Target, a Roadblock/LAMTOR2 domain-containing protein from bacteria: MLPEALLDRIFQLSPRVRYAAVRVGTQLWVRQREGIANASAAETDRFEELLVNPALLTLVTQRGAIDCGGARCLLVRYGQCFQFVRAWADGHVSVALDPAADVIGLAGQLDGLLEGMAS

Starting design, an antibody Fv with heavy and light chains, each numbered sequentially from its own first residue: VH: EVQLVESGGGLVQPGGSLRLSCATSGFTFSDYLMSWVRQPPGKALEWLGFIRSKASGYTTEYSASVKGRFSISRDNSQSILYLQMNTLRAEDSATYYCAREEYKIEALDYWGQGTSVTVSS VL: DIVMTQSPSSLAVSAGEKVTMSCKSSQSLQLSGSNLNFLAWYQQKPGQSPKLLIYWASKRASGVPDRFTGSGSGTDFTLTINGVQAEDLAVYYCKQRYDGTTFGGGTKLELK

Every structure described here, and every effect on binding, is the output of a structure prediction model and not of a laboratory measurement.

## Step 1: heavy Arg52 and light Asp99

What happens if heavy R52V, in the second heavy-chain loop (CDR-H2), is combined with light D99A, in the third light-chain loop (CDR-L3)?

Prediction: the pair is expected to reduce affinity strongly, so the starting design remains the current lead. In that lead, heavy Arg52 hydrogen-bonds to the backbone of target Leu13 and packs against it, while light Asp99 forms a salt bridge with target Arg16. The model finds no reliable placement for Val52 or Ala99. A likely reason is that neither new side chain can replace the polar and charged contacts, but the two changes cannot be separated.

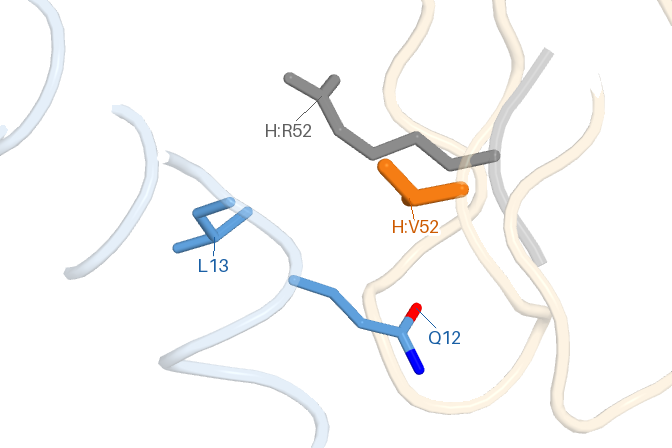
Close-up of heavy R52V, with the old side chain gray, the new one orange, and target residues Gln12 and Leu13 blue. Here and below, any dashes link polar atoms that lie close in one sampled model; the discussion ignores those that don't recur across predictions.

## Step 2: heavy Ser53

One residue along in CDR-H2, can a small polar side chain become an acidic one, heavy S53D?

Prediction: the change is predicted to be deleterious, and the current lead stays. Heavy Ser53 hydrogen-bonds to target Gln12. Asp53 has no dependable modelled position, so its contacts cannot explain the result. Perhaps a negative charge is simply less welcome than a small neutral group beside the uncharged Gln12.

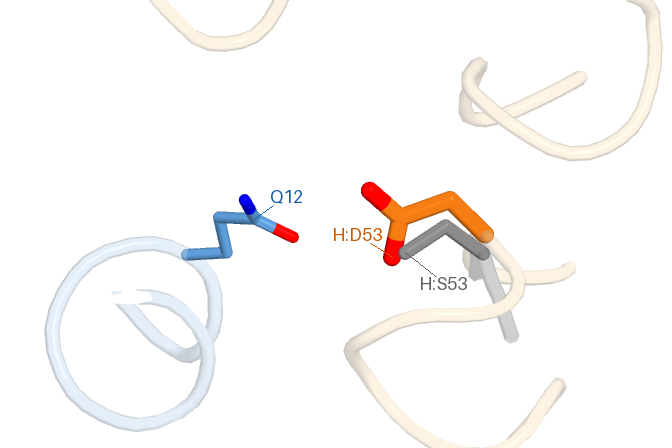
Close-up of heavy S53D beside target residue Gln12.

## Step 3: light Gly33 and Asp99

What if two light-chain positions both take large aromatic side chains, G33Y in the first loop (CDR-L1) and D99F in CDR-L3?

Prediction: together they are predicted to destabilize the complex severely, and the current lead is kept. Gly33 pairs backbone to backbone with target Ala37, and Asp99 holds its salt bridge with target Arg16. Neither aromatic residue settles into a trustworthy position. The inference is that Phe99 cannot supply the lost negative charge and that Tyr33 adds bulk where there was none, though how the cost divides between them is unknown.

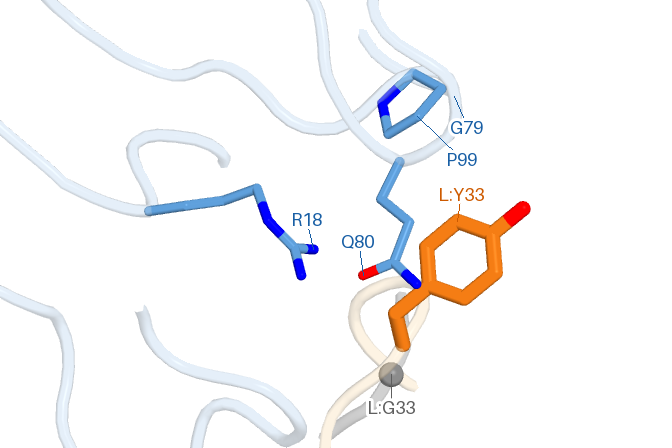
Close-up of light G33Y near target residues Arg18, Gly79, Gln80 and Pro99.

## Step 4: heavy Ser56

Back in CDR-H2, does one extra methyl group matter, as in heavy S56T?

Prediction: the change is predicted to be neutral, and the current lead does not move. Ser56 only grazes target Arg9 and Gln12, whereas Thr56 rests more firmly against Gln12. Since threonine is still small and polar, the added contact is probably too modest to shift the balance.

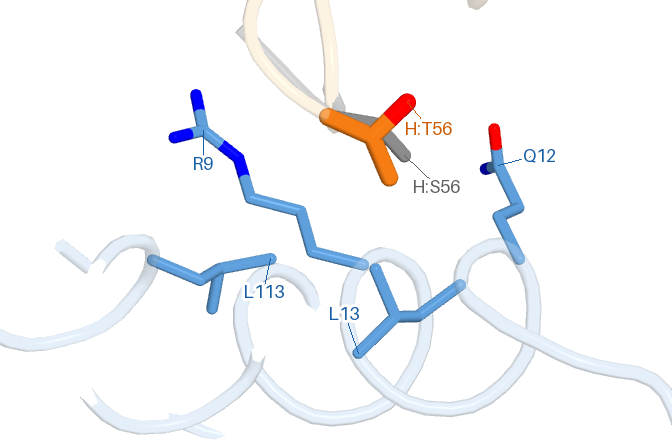
Close-up of heavy S56T with target residues Arg9, Gln12, Leu13 and Leu113.

## Step 5: light Leu36 and Phe38

Two greasy residues sit close together in CDR-L1. Can they trade identities, L36F with F38L?

Prediction: the swap is expected to reduce affinity by a large margin, so the current lead remains. Leu36 lies against target Arg33, and Phe38 against target Pro15. After the exchange, neither residue has a position the model can support. Both side chains are still hydrophobic, so the result hints that size and shape matter here as well as greasiness, but it does not say at which of the two positions.

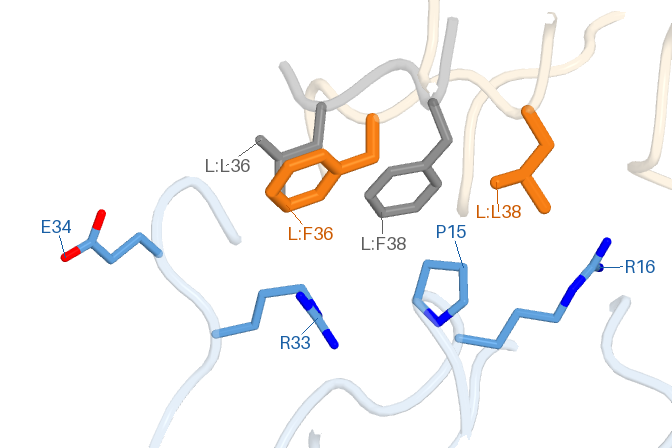
Close-up of light L36F and F38L with target residues Pro15, Arg16, Arg33 and Glu34.

## Step 6: light Leu36

Target Arg33 is positively charged. Would an acid facing it do better, as in light L36D?

Prediction: this single change is predicted to be strongly deleterious, and the current lead holds. Leu36 packs on Arg33, while Asp36 is given no reliable placement, so no new salt bridge can be claimed. Arg33 already has an acidic partner in heavy Glu106. Asp36 therefore probably gives up hydrophobic contact without a matching return.

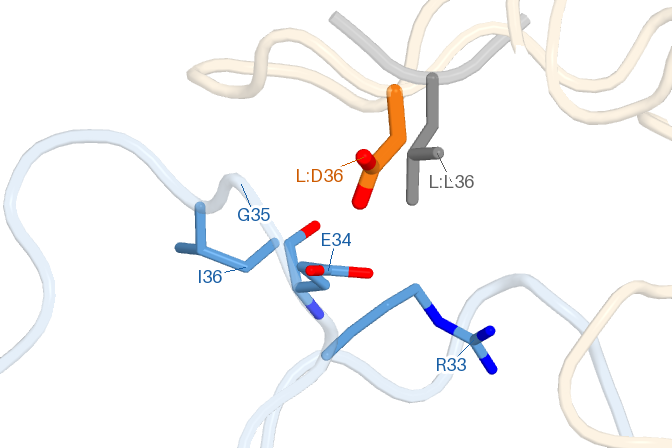
Close-up of light L36D with target residues Arg33, Glu34, Gly35 and Ile36.

## Step 7: heavy Arg52

What if heavy Arg52 becomes a flat, greasy aromatic, R52F, with nothing else altered?

Prediction: the change is predicted to be neutral, and the current lead stays in place. Arg52 both hydrogen-bonds to the backbone of target Leu13 and packs on that residue; Phe52 keeps only the packing. Elsewhere, heavy Glu61 gains a hydrogen bond to target Gln109. Hydrophobic contact between Phe52 and Leu13 may offset the lost hydrogen bond in this version of the design.

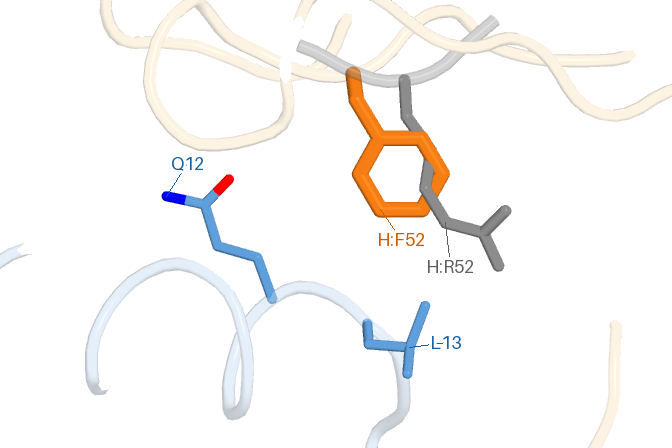
Close-up of heavy R52F with target residues Gln12 and Leu13.

## Step 8: light Ser34

In CDR-L1, what does a longer, acidic side chain do in place of a short one, light S34E?

Prediction: the change is expected to enhance affinity, and the design carrying it becomes the current lead. Ser34 merely packs on target Ile36. Glu34 keeps that contact, adds packing on target Asn38, hydrogen-bonds to the backbone of target Ala37 and Asn38, and forms a salt bridge with target Arg18. Light Gly33 and Phe38 also gain contacts, to Asn38 and Arg33 respectively, while light Leu31 loses its packing on Ile36. The likely benefit is a side chain with both the reach and the charge to use this polar stretch.

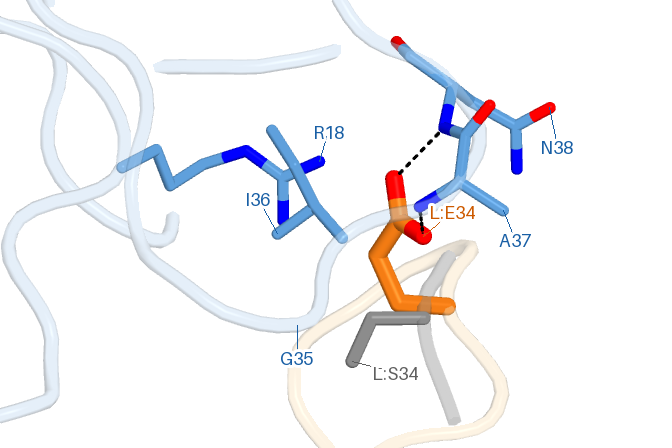
Close-up of light S34E with target residues Arg18, Gly35, Ile36, Ala37 and Asn38.

## Step 9: heavy Ala55 and light Ser32

Can two separate loops be adjusted at once, with heavy A55S in CDR-H2 and light S32H in CDR-L1?

Prediction: the pair is predicted to stabilize the complex, and it is carried forward in a new current lead. Heavy residue 55 keeps its backbone hydrogen bond to target Arg9. Light His32 keeps the backbone hydrogen bonds to target Arg18 and Asp98 and the packing on Pro99; it gives up a side-chain hydrogen bond to Asp98 but gains one to target Gln80, along with packing there. Light Glu34 loses its salt bridge with Arg18 and gains a hydrogen bond to Asn38. The larger histidine plausibly helps by covering more of the target, yet the two changes were never tested apart.

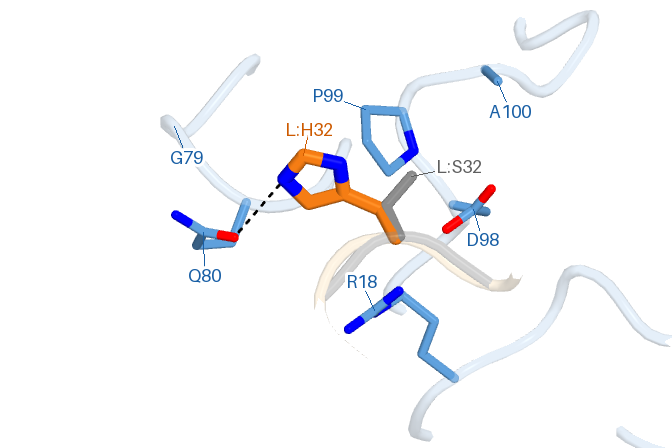
Close-up of light S32H with target residues Arg18, Gly79, Gln80, Asp98, Pro99 and Ala100.

## Step 10: heavy Tyr103

In the third heavy-chain loop (CDR-H3), can an aromatic residue give way to a long positive one, heavy Y103R?

Prediction: the change is expected to reduce affinity, so the current lead is retained. Tyr103 packs on target Phe11 and Gln12. Arg103 keeps the Gln12 contact and hydrogen-bonds to the backbone of Phe11. Heavy Ser55 and Ser56 gain contacts with Gln12, but heavy Leu33 loses its own. One inference is that a full positive charge suits the uncharged Phe11 and Gln12 poorly, despite the new hydrogen bond.

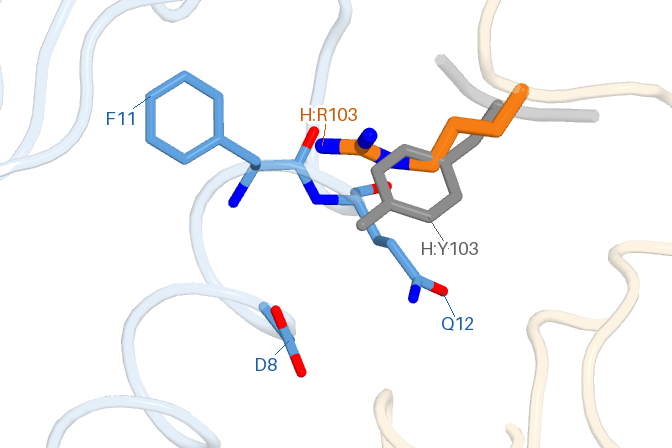
Close-up of heavy Y103R with target residues Asp8, Phe11 and Gln12.

## Step 11: light Gln30 and Trp56

How much depends on a bulky tryptophan at the edge? The changes are light Q30N in CDR-L1 and W56S in the second light-chain loop (CDR-L2).

Prediction: the pair is predicted to be deleterious, and the current lead survives. Residue 30 grazes target Asp98 before and after. Trp56 packs on target Glu34 and Gly35, whereas Ser56 keeps no lasting contact. Heavy Glu61 gains a hydrogen bond to Gln109, but heavy Leu33, light Leu36 and light Phe38 each lose some packing. Serine is probably too small to replace the tryptophan's surface, although the paired test leaves this unproven.

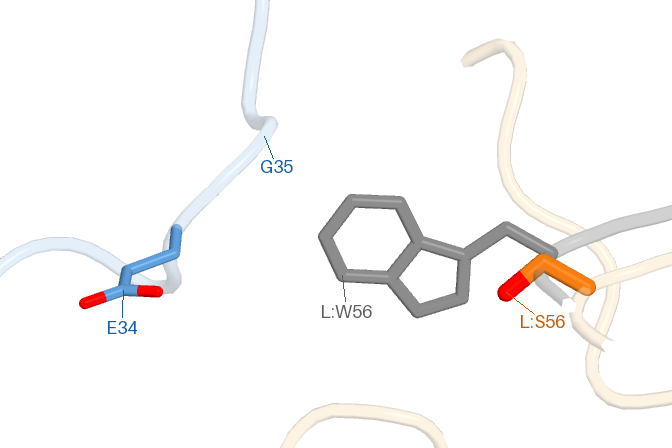
Close-up of light W56S with target residues Glu34 and Gly35.

## Step 12: light Glu34 and Asp99

What if both light-chain acids go, with E34S in CDR-L1 and D99K in CDR-L3?

Prediction: together they are predicted to destabilize the complex greatly, and the current lead is unchanged. Glu34 had packed on target Ile36 and Asn38 and hydrogen-bonded in the same stretch; Ser34 only skims Gly35 and Ile36. Asp99 had its salt bridge with target Arg16; Lys99 has no stable contact. The antibody also sits differently on the target, so residue-by-residue comparison is limited. Placing a positive charge near Arg16 is a plausible source of trouble, but not an isolated one.

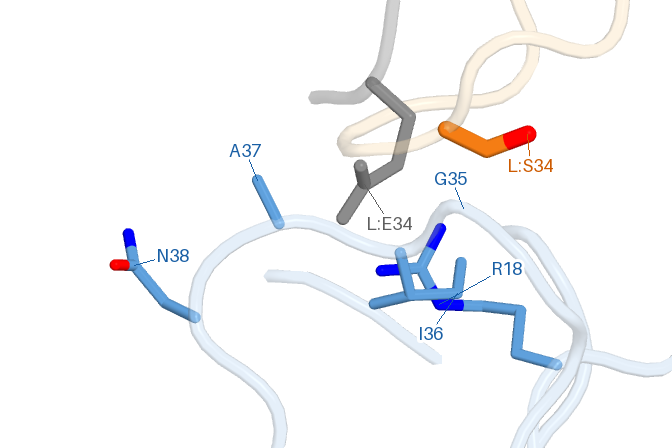
Close-up of light E34S with target residues Arg18, Gly35, Ile36, Ala37 and Asn38.

## Step 13: heavy Ser55

Would a large aromatic side chain in CDR-H2 grip more of the target, as in heavy S55Y?

Prediction: the change is expected to reduce affinity sharply, and the current lead stands. Tyr55 retains the backbone hydrogen bond to target Arg9 and adds packing on Arg9 and Gln12. Meanwhile heavy Arg52 loses packing on Leu13, heavy Ser56 loses its hydrogen bond to Gln12, and light Phe38 loses packing on Arg33. Tyrosine's bulk probably disturbs its neighbors more than its own contacts repay.

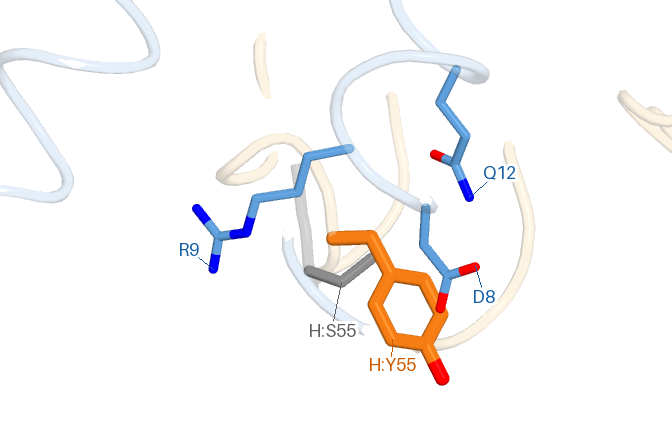
Close-up of heavy S55Y with target residues Asp8, Arg9 and Gln12.

## Step 14: heavy Ser56

And next door, does heavy S56F fare differently?

Prediction: the change is predicted to be deleterious, leaving the current lead as it was. Ser56 hydrogen-bonds to target Gln12; Phe56 instead packs on Arg9, Gln12, Leu13 and Leu113. Heavy Ser55 gains packing on Arg9 but loses its backbone hydrogen bond there, and heavy Arg52 loses a hydrogen bond to the backbone of Gln12 and its packing on Leu13. Again, bulk seems to win contacts for itself at its neighbors' expense.

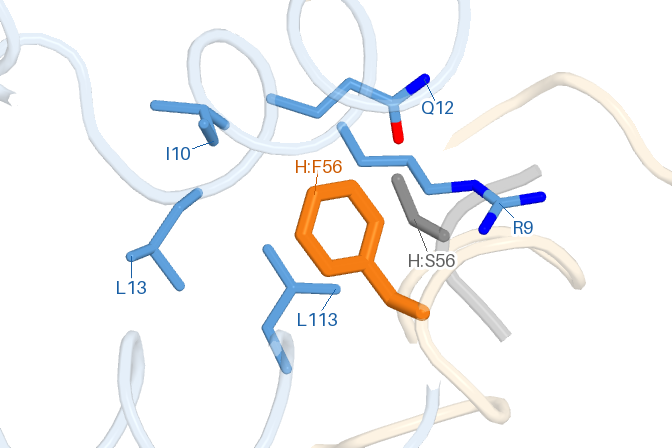
Close-up of heavy S56F with target residues Arg9, Ile10, Gln12, Leu13 and Leu113.

## Step 15: heavy Ser56 and Tyr103

What if both positions shrink, with heavy S56G in CDR-H2 and Y103H in CDR-H3?

Prediction: the pair is expected to enhance affinity, and both changes enter a new current lead. Gly56 only brushes target Arg9 and Gln12, and His103 keeps the packing on Gln12 but not on Phe11. Around them, heavy Arg52 gains packing on Gln12, Ser53 a backbone hydrogen bond to Gln12, and Ser55 packing on Asp8. Ser55's earlier hydrogen bond to Arg9 gives way to a backbone-to-backbone one, while light Leu36 and Trp56 lose some contact. Smaller side chains may let the neighbors settle closer, but the shares of the two changes are unknown.

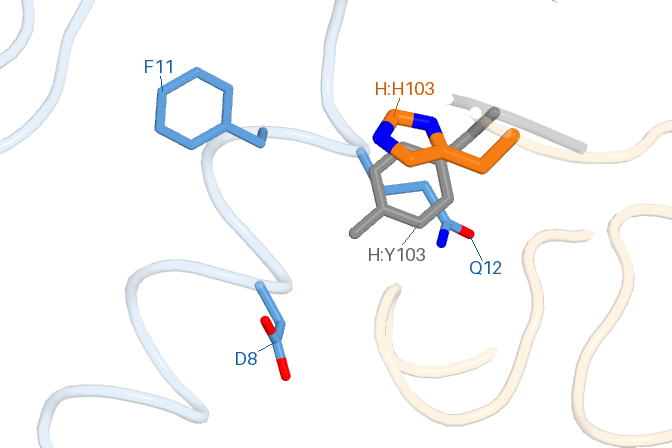
Close-up of heavy Y103H with target residues Asp8, Phe11 and Gln12.

## Step 16: heavy Leu33

In the first heavy-chain loop (CDR-H1), would a side chain able to hydrogen-bond improve on leucine, heavy L33Y?

Prediction: the change is predicted to destabilize the complex, and the current lead remains. Leu33 packs on target Gln12; Tyr33 does too and adds a hydrogen bond. Heavy Gly56 also gains backbone hydrogen bonds to Arg9 and Gln12. Against that, Arg52 loses packing on Leu13, Ser53 its backbone hydrogen bond to Gln12, and Ser55 its backbone pairing with Arg9. The larger tyrosine probably unsettles this neighboring loop.

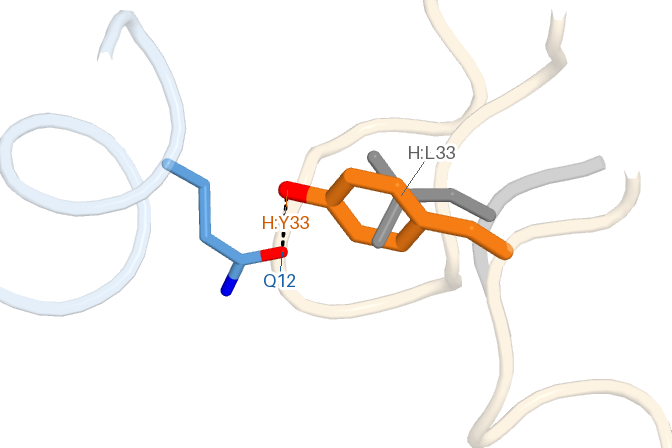
Close-up of heavy L33Y with target residue Gln12.

## Step 17: heavy Arg52

The surroundings have changed since heavy R52F was first tried. Does the same change give the same answer now?

Prediction: here it is expected to reduce affinity markedly, so the current lead is kept. Arg52 now hydrogen-bonds to the backbone of both target Gln12 and Leu13 and packs on both; Phe52 packs only on Gln12. Heavy Leu33, Ser53 and Ser55 lose contacts as well, and small gains by light Leu36 and Trp56 at Gly35 do not compensate. Arginine probably matters more now because more hydrogen bonding depends on it.

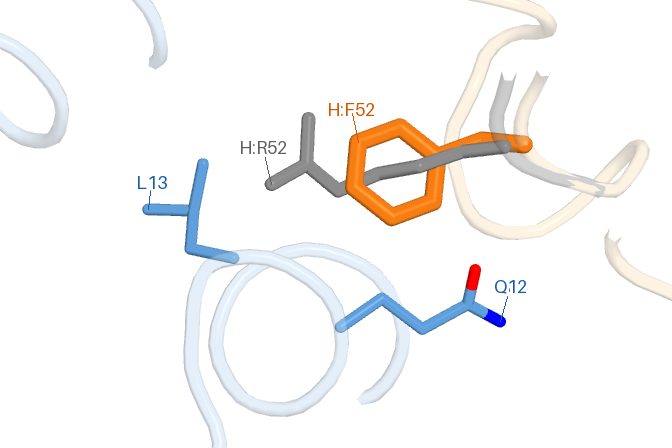
Close-up of heavy R52F with target residues Gln12 and Leu13.

## The overall best

The design from step 15 finishes as the best, and is predicted to bind far better than the start. It carries heavy A55S, S56G and Y103H, and light S32H and S34E: VH: EVQLVESGGGLVQPGGSLRLSCATSGFTFSDYLMSWVRQPPGKALEWLGFIRSKSGGYTTEYSASVKGRFSISRDNSQSILYLQMNTLRAEDSATYYCAREEHKIEALDYWGQGTSVTVSS VL: DIVMTQSPSSLAVSAGEKVTMSCKSSQSLQLHGENLNFLAWYQQKPGQSPKLLIYWASKRASGVPDRFTGSGSGTDFTLTINGVQAEDLAVYYCKQRYDGTTFGGGTKLELK

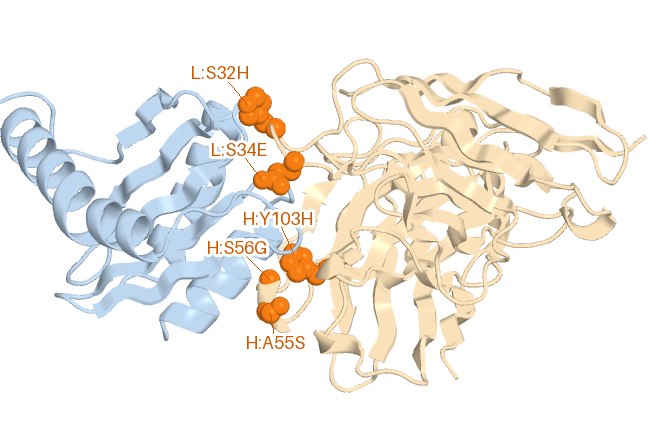
The whole final complex, with the target pale blue, the binder pale orange, and side chains that differ from the start shown as orange spheres.

## What does this target want from a binder?

Around target Gln12 and Leu13, the predictions favor a compact heavy-chain surface. Arg52 should be kept in the final setting, though Phe was tolerated in the original one. Ser53 should not become Asp, and Leu33 is preferred to Tyr. Positions 55 and 56 want small residues: Tyr55 and Phe56 lose, while Thr56 was neutral. At 103, His is favored only as part of a pair with Gly56, and Arg is disfavored.

Along target Ile36 to Asn38, light Glu34 has the clearest support, having helped on its own. Light His32 reaches Gln80 and Pro99, but its benefit came together with heavy Ser55. Light Leu36 should stay hydrophobic, since Asp there was costly; swapping it with Phe38 was also poor.

At target Arg16, a negative charge at light Asp99 looks valuable: Ala, Phe and Lys all accompanied large losses, though always beside a second change. Light Gly33 and Trp56 are best left alone, with the same caution. Heavy Glu106, paired with target Arg33, and heavy Lys104, paired with target Glu34, match charges sensibly but were never varied.

Above all, the predictions warn against judging a side chain by its own contacts alone. Several bulky replacements gained contacts of their own while their neighbors lost theirs.